Engineer: What surface does the binder cover?

Analyst: A largely hydrophobic strand face, edged by loops and charged residues, on F0F1 ATP synthase subunit epsilon from Cryptobacteroides. All structures and binding effects here are model predictions, and experiments might show otherwise.

Engineer: The target sequence is: MKLVIVSPTRTLCSTETDEVTFPGSAGRFTVLTGHAPLLSSLSAGEITYTSGKDRTVIAVKSGVVRVKDDNIEACVVTAEGDKR

The starting minibinder, our first template, is: MKKKRKLVFQLRAEVDKNGKPVSLVLEVYRDEDEDEPVYDFEFYVNGTLYLPFTMDDFSSTDEEDLRKFALRIFRFFIENLQ

Modelled complex:
Amino acid sequence: MKLVIVSPTRTLCSTETDEVTFPGSAGRFTVLTGHAPLLSSLSAGEITYTSGKDRTVIAVKSGVVRVKDDNIEACVVTAEGDKR
Amino acid sequence: MKKKRKLVFQLRAEVDKNGKPVSLVLEVYRDEDEDEPVYDFEFYVNGTLYLPFTMDDFSSTDEEDLRKFALRIFRFFIENLQ
Repeated sequence: MKLVIVSPTRTLCSTETDEVTFPGSAGRFTVLTGHAPLLSSLSAGEITYTSGKDRTVIAVKSGVVRVKDDNIEACVVTAEGDKR
Repeated sequence: MKKKRKLVFQLRAEVDKNGKPVSLVLEVYRDEDEDEPVYDFEFYVNGTLYLPFTMDDFSSTDEEDLRKFALRIFRFFIENLQ
């Protein structure tokens, strides 16, 4: 799956992943290959994903995620706020 | 209670969903209190606020960066309805 995570000022992630977990407004959820199309809002929490052997955590306070055809794009505000 | 905000820009579309028109509006406001620039995003579906999407602490953020970010979100919603 292709994972892209952006804030208003920068790209936080642009990688391939086998698994990503989001803090959805209705609860935490995990996206795997072949996931149905989805548009969801994000609440405050952590996005976690794996790339190879590495596991990465991004703390966010809000956002939106779109899943389609093994492409995942999230537009987020980080927990620090999105300052330059 | 009277927080001054100025509309910076808005995005508008009408999309057809199964023969029914759906109005989409995304509005970006700047807080005019001037302690630091803070922007709010408001998204409306058929005139109803869908999810209040507030993005605080955008100090020194270029308004063009905000426009690109808002356009990305707006396209997601359009795509999701089609």

The first trial changes binder Asp57 to Arg and Phe69 to Leu. What do the originals touch?

Analyst: Asp57 forms a salt bridge with target Lys61, and Phe69, on the binder's helix, rests against target Val6, Ser7, Pro8 and Cys75. Predicted binding is much weaker, with no reliable pose. Charge repulsion, a smaller hydrophobic side chain, or both could be responsible.

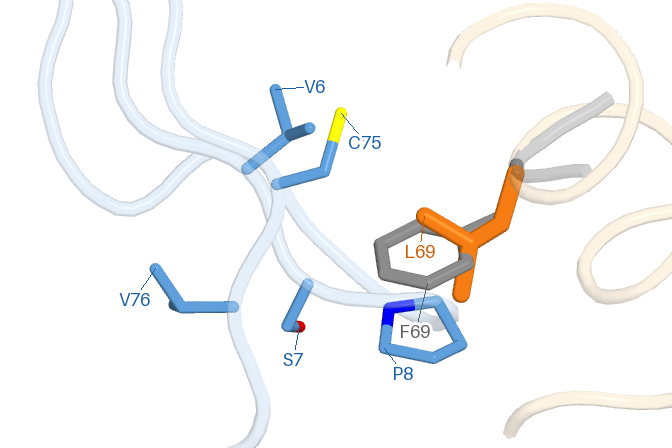
Phe69 to Leu, overlaid on the earlier pose near target Val6, Pro8 and Cys75, with the old side chain gray, the new orange and target residues blue. These views use one predicted model apiece and draw its polar contacts as dashes; only those that persist from model to model count as bonds in the text.

Engineer: What about Asp56 to Pro with Phe77 to Tyr?

Analyst: Asp56 grazes target Lys61, and Phe77 contacts target Leu39. The predicted effect is negative. Tyr77 keeps Leu39 and Pro56 makes only glancing contacts, but binder Phe69 loses target Val6 and binder Glu79 loses its bridge to target Lys68. Proline may distort its strand.

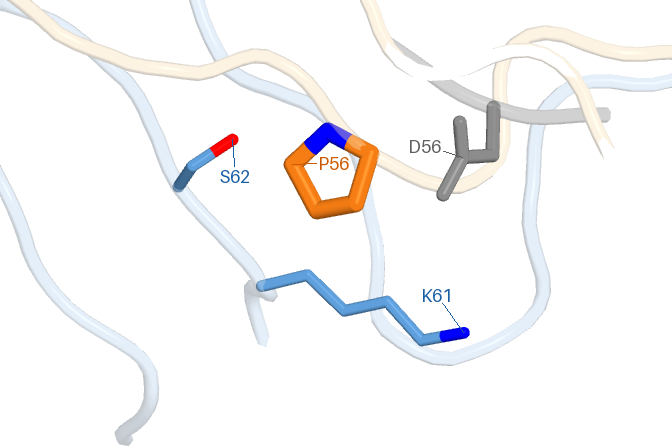
Asp56 to Pro, beside target Lys61 and Ser62.

Engineer: And Ser60 to Pro with Phe69 to Arg?

Analyst: Ser60, in a loop, has no lasting contact, while Phe69 covers the target's Pro8 and Cys75 patch. This is a far poorer predicted binder, without a dependable pose. A charge probably suits that patch badly, though proline may also strain the loop.

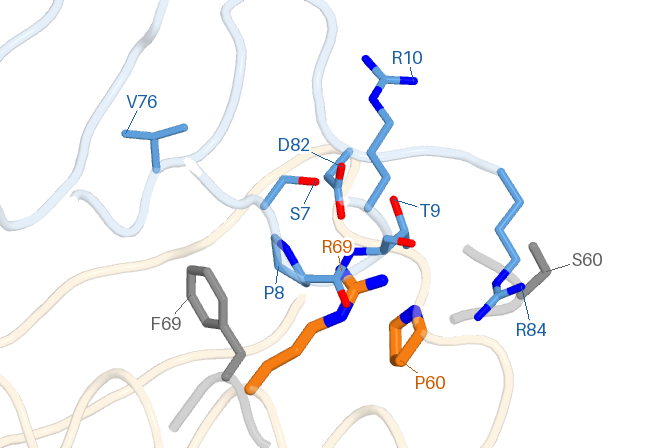
Phe69 to Arg and Ser60 to Pro, overlaid on the earlier pose near target Pro8, Thr9 and Arg84.

Engineer: Next is Ile73 to Val with Glu79 to Tyr.

Analyst: Both are helix residues: Ile73 touches target Cys75, and Glu79 pairs with target Arg66 and Lys68. Predicted binding is sharply reduced, and the binder's placement becomes uncertain. Valine offers less hydrophobic bulk and tyrosine cannot form salt bridges, so either could matter.

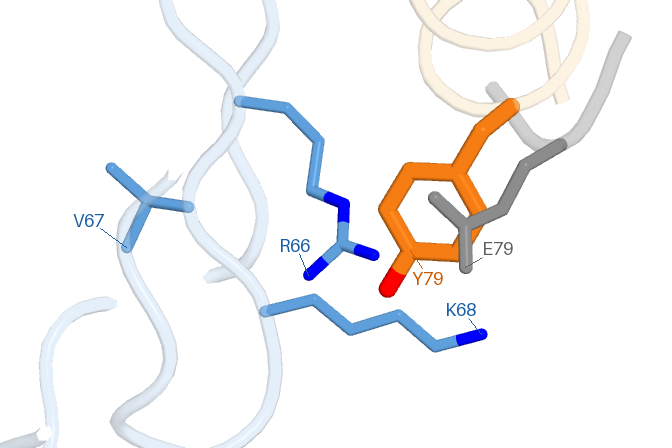
Glu79 to Tyr, overlaid on the earlier pose near target Arg66 and Lys68.

Engineer: How does Thr61 to Gln with Phe69 to Trp fare?

Analyst: Thr61 brushes target Thr9 and Arg84, and Phe69 lies between target Pro8 and Cys75. The predicted effect is strongly negative, and no trustworthy pose emerges. Tryptophan may be too large here, although its effect isn't isolated.

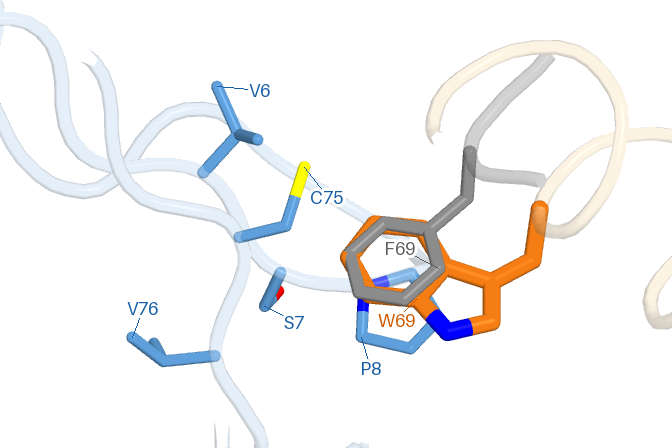
Phe69 to Trp, near target Val6, Pro8 and Cys75.

Engineer: What about Glu36 to Ile with Asp57 to Glu?

Analyst: Glu36 skims target Lys83, and Asp57 bridges to target Lys61. Predicted binding is weaker. Ile36 makes no stable contact, while the longer Glu57 loses the bridge and approaches target Asp82, where like charges may repel.

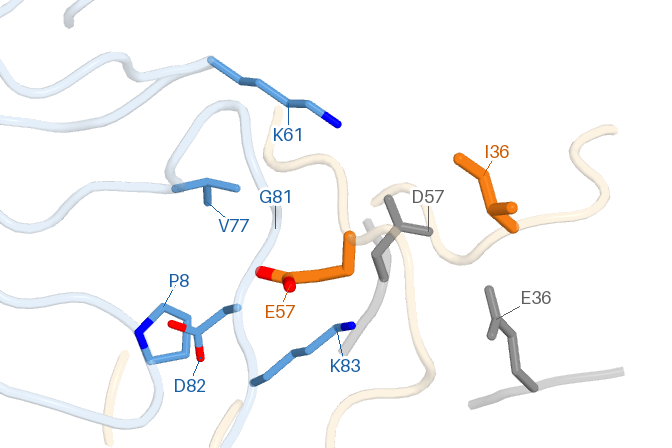
Asp57 to Glu and Glu36 to Ile, near target Lys61, Asp82 and Lys83.

Engineer: And Ser60 to Ile with Phe76 to Met?

Analyst: Ser60 has no regular partner, and Phe76, on the helix, contacts target Leu39, Arg66, Glu73 and Cys75. Predicted binding is improved, and this becomes the template. Ile60 reaches target Pro8, Met76 trades Cys75 for Val64, and binder Pro52 and Thr54 gain backbone hydrogen bonds to target Ser41. Added hydrophobic cover and a more adaptable side chain may both help.

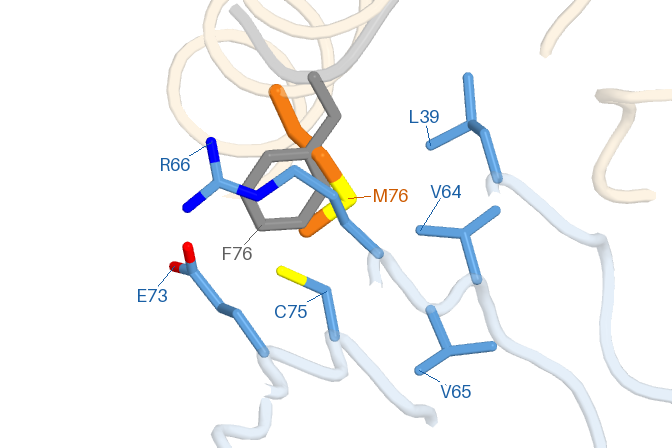
Phe76 to Met, among target Leu39, Val64, Arg66 and Glu73.

Engineer: From there, Ile73 to Val with Met76 to Glu?

Analyst: Ile73 now touches target Val64 and Cys75, and Met76 spans target Leu39, Val64, Arg66 and Glu73. Predicted binding is far weaker, with no credible pose. Glutamate would put an acid beside hydrophobic residues and Glu73, but Val73 also appears in an earlier large loss, so both are suspect.

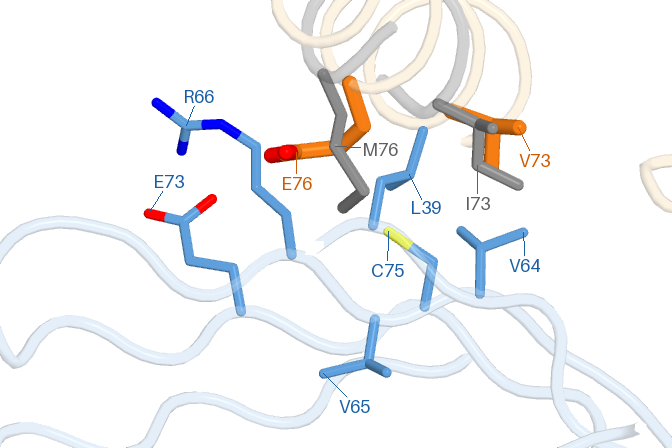
Met76 to Glu and Ile73 to Val, near target Val64, Glu73 and Cys75.

Engineer: What about Asp65 to Gly with Arg72 to Trp?

Analyst: On the helix, Asp65 touches target Pro8 and pairs with Arg84, while Arg72 lies along target Val6 and Cys75 and pairs with Glu73. The result is a much poorer predicted binder. Trp72 keeps the hydrophobic contacts, but both bridges vanish and the pose moves. Glycine may also loosen the helix.

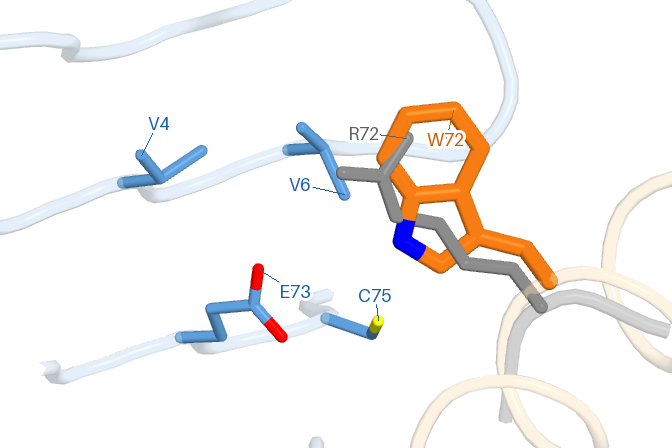
Arg72 to Trp, near target Val6, Glu73 and Cys75.

Engineer: Then Phe58 to Tyr with Phe69 to Met?

Analyst: Phe58, on a strand, contacts target Val77, and Phe69 covers target Ser7, Pro8 and Cys75 through Val77. Predicted binding is greatly reduced. Tyr58 leaves Val77, Met69 retains only Pro8 and Cys75, and the binder shifts, losing its hydrogen bonds to target Ser41. The phenylalanines probably help seat it together.

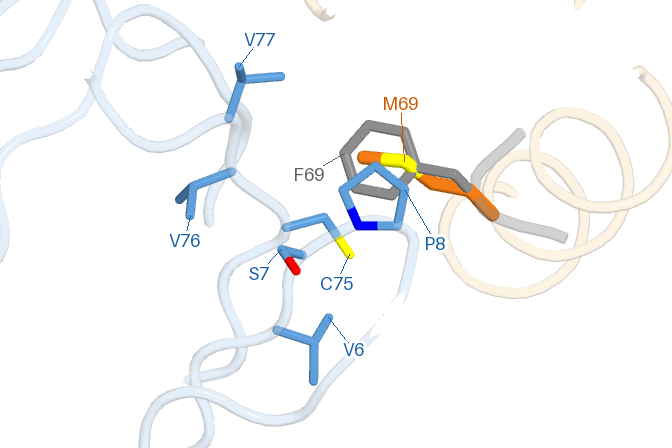
Phe69 to Met, near target Pro8, Cys75 and Val77.

Engineer: How about Met1 to Ser with Phe53 to Met?

Analyst: Met1 has no steady partner, while Phe53, in a loop, meets target Leu39, Ser40 and Val64. The predicted effect is positive, and both changes enter the template. Met53 keeps Leu39 and Val64, and binder Phe58 gains target Ser62, though binder Met76 exchanges Leu39 and Val64 for Cys75. Ser1 makes no lasting contact, so a better fit at 53 is the likelier, unproven, cause.

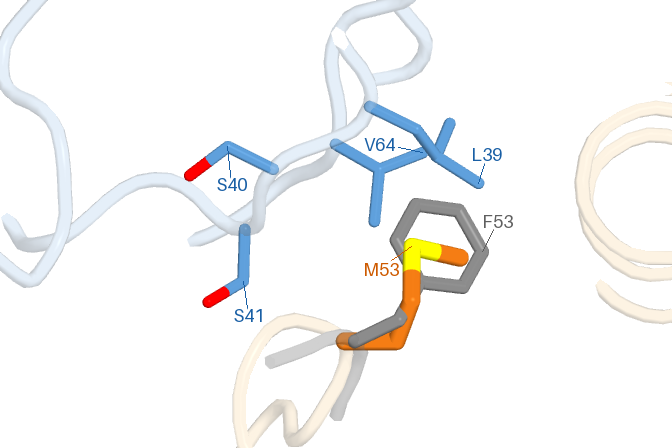
Phe53 to Met, beside target Leu39, Ser40 and Val64.

Engineer: And Asn18 to Asp with Asp57 to Asn?

Analyst: Asn18 doesn't engage the target, and Asp57 bridges to target Lys61. Predicted binding is essentially unchanged, so the template stays. Asp18 remains uninvolved and Asn57 only grazes Lys61, suggesting the bridge is dispensable here. The earlier losses with arginine and glutamate may reflect their length, charge clashes or accompanying changes.

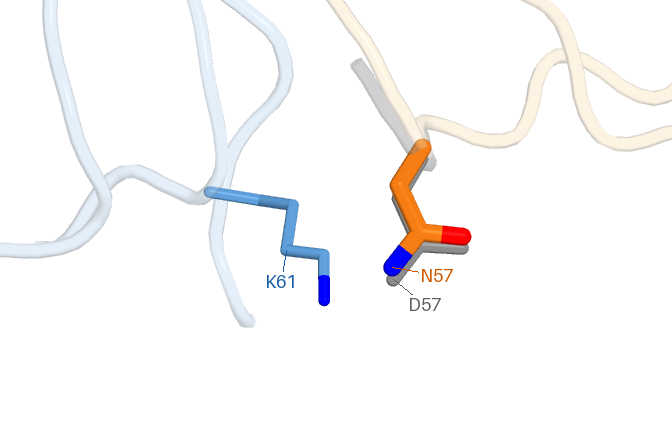
Asp57 to Asn, beside target Lys61.

Engineer: What about Glu63 to Leu with Asp65 to Lys?

Analyst: Glu63 has no stable contact, and Asp65 rests on target Pro8. Predicted binding is much weaker. Leu63 finds no partner, Lys65 only skims target Pro8 and Thr9, and the hydrogen bonds to target Ser41 are lost. A positive charge near target Arg84 may be unfavorable.

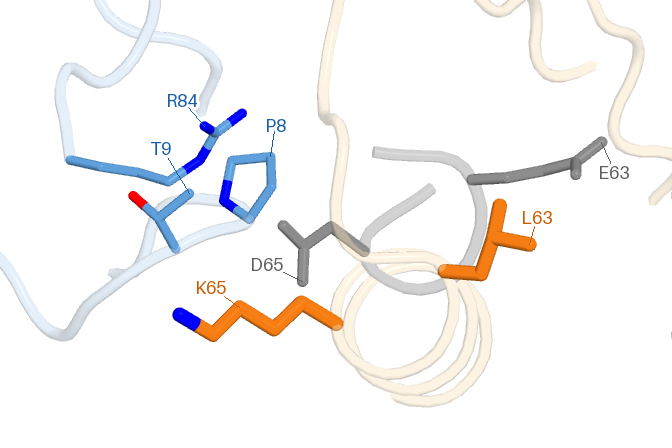
Asp65 to Lys and Glu63 to Leu, near target Pro8, Thr9 and Arg84.

Engineer: Next, Ile60 to Glu with Asp62 to Lys.

Analyst: Ile60 contacts target Pro8 and Val77, and Asp62 brushes target Arg84. The predicted effect is strongly negative. Neither replacement holds a contact, and the pose shifts. Lost hydrophobic cover is a plausible cause, perhaps compounded by lysine near Arg84.

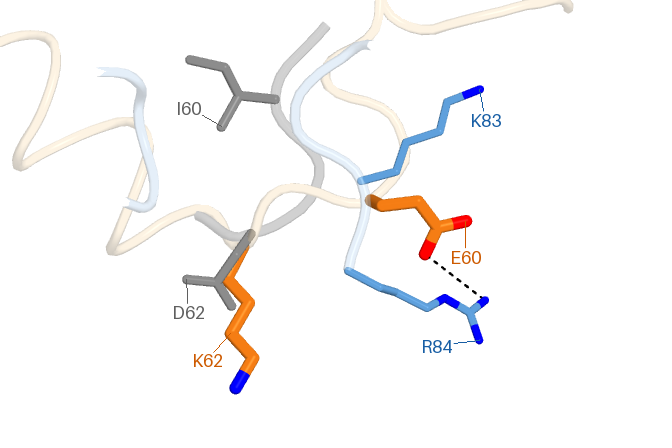
Ile60 to Glu and Asp62 to Lys, with the old binder overlaid on the new pose near target Lys83 and Arg84.

Engineer: And Arg72 to Lys with Asn80 to Lys?

Analyst: Arg72 lies across target Val6 and Cys75 and bridges to Glu73, while Asn80 touches target Leu39. This is a far poorer predicted binder. Lys80 keeps Leu39, but Lys72 loses the bridge and makes only faint contacts. Charge alone seems insufficient at 72, where arginine's reach and flat tip may matter.

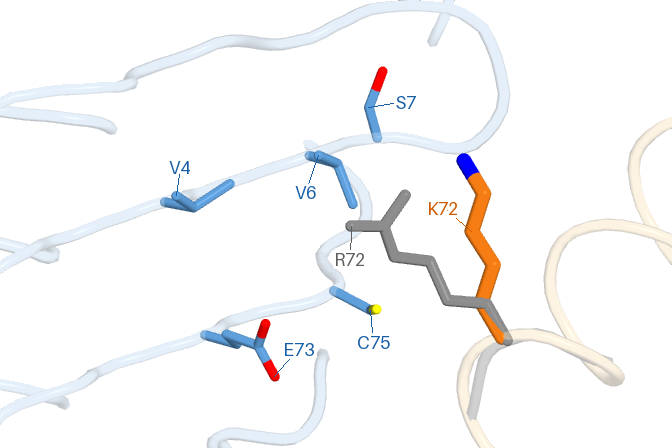
Arg72 to Lys, near target Val6, Glu73 and Cys75.

Engineer: What about Met55 to Phe with Ile60 to Leu?

Analyst: Met55, on a strand, lies over target Ser62, Gly63 and Val64, and Ile60 over target Pro8 and Val77. Predicted binding is sharply reduced. Phe55 contacts Gly63 and Val77, Leu60 keeps only Pro8, and binder Pro52 loses its hydrogen bonds to target Ser41. The rigid ring may displace the neighboring loop, though leucine could contribute.

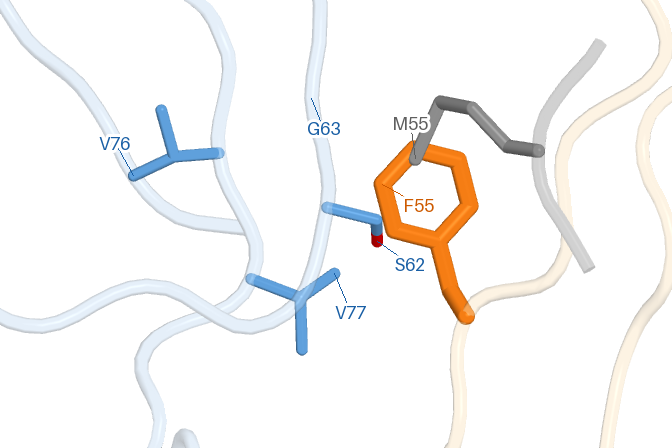
Met55 to Phe, with the old binder overlaid on the new pose near target Ser62, Gly63 and Val77.

Engineer: How does Met53 to Ile with Lys68 to Arg fare?

Analyst: Met53 touches target Leu39 and Val64, while Lys68, on the helix, has no lasting contact. Predicted binding is stronger, making this the template. Ile53 contacts Leu39 and Ser40, and Arg68 hydrogen-bonds to the backbone of target Pro8, despite sitting near the like-charged Arg84. Binder Asp57 swaps its bridge for a backbone hydrogen bond to target Lys61. Either change could supply the gain.

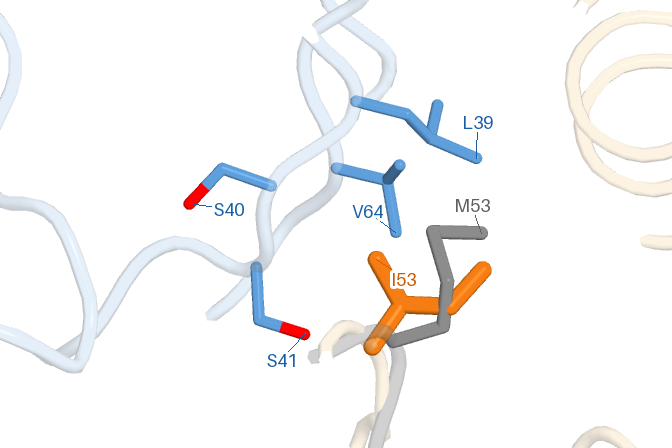
Met53 to Ile, beside target Leu39, Ser40 and Val64.

Engineer: And Glu34 to Ala with Asn80 to Trp?

Analyst: Glu34 has no steady partner, and Asn80 touches target Leu39. Predicted binding is about unchanged, so neither is kept. Ala34 stays uninvolved, while Trp80 spreads over target Pro37, Leu38, Leu39 and Arg66. Binder Met55 loses target Ser62 and Gly63, which may offset the broader contact.

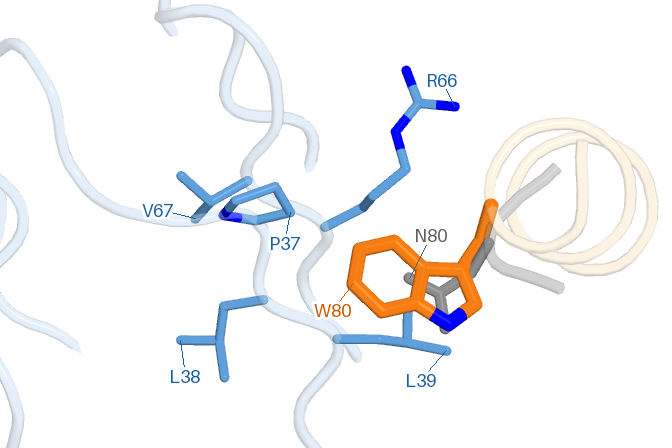
Asn80 to Trp, near target Pro37, Leu38, Leu39 and Arg66.

Engineer: Which design is best overall?

Analyst: The template carrying Ser1, Ile53, Ile60, Arg68 and Met76. It is a far better predicted binder than the start, with a confidently modelled interface.

Its sequence is: SKKKRKLVFQLRAEVDKNGKPVSLVLEVYRDEDEDEPVYDFEFYVNGTLYLPITMDDFSITDEEDLRRFALRIFRMFIENLQ

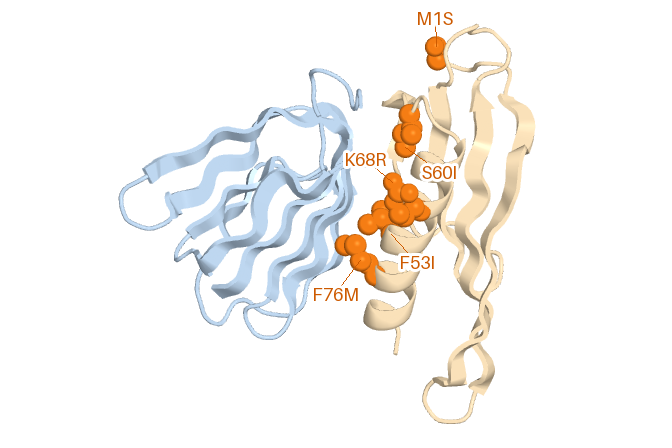
The final complex, with the target pale blue, the binder pale orange and side chains that differ from the start as orange spheres.

Engineer: So what does this target want from a binder?

Analyst: With the caution that every change comes paired, the predictions favor a closely fitted hydrophobic center: binder Phe69, Ile73 and Met76 over the target's Pro8, Cys75 and Val64 region, with Phe58 on target Val77 and Ile60 on target Pro8. Alongside, they favor binder Ile53 against target Leu39, flexible Met55 over target Gly63, and a loop backbone that hydrogen-bonds to target Ser41.

At the rim, they favor binder Arg72 facing target Glu73, binder Asp65 and Glu79 facing target Arg84 and Arg66, and binder Arg68 reaching the target's Pro8 backbone. Position 57 accepts short aspartate or asparagine, and extra bulk at 80 shows no clear benefit. They disfavor replacing Phe69 or Arg72, shrinking Ile73, putting a ring at 55, adding lysine at 62 or 65, and placing charges at the hydrophobic positions 60, 69 and 76.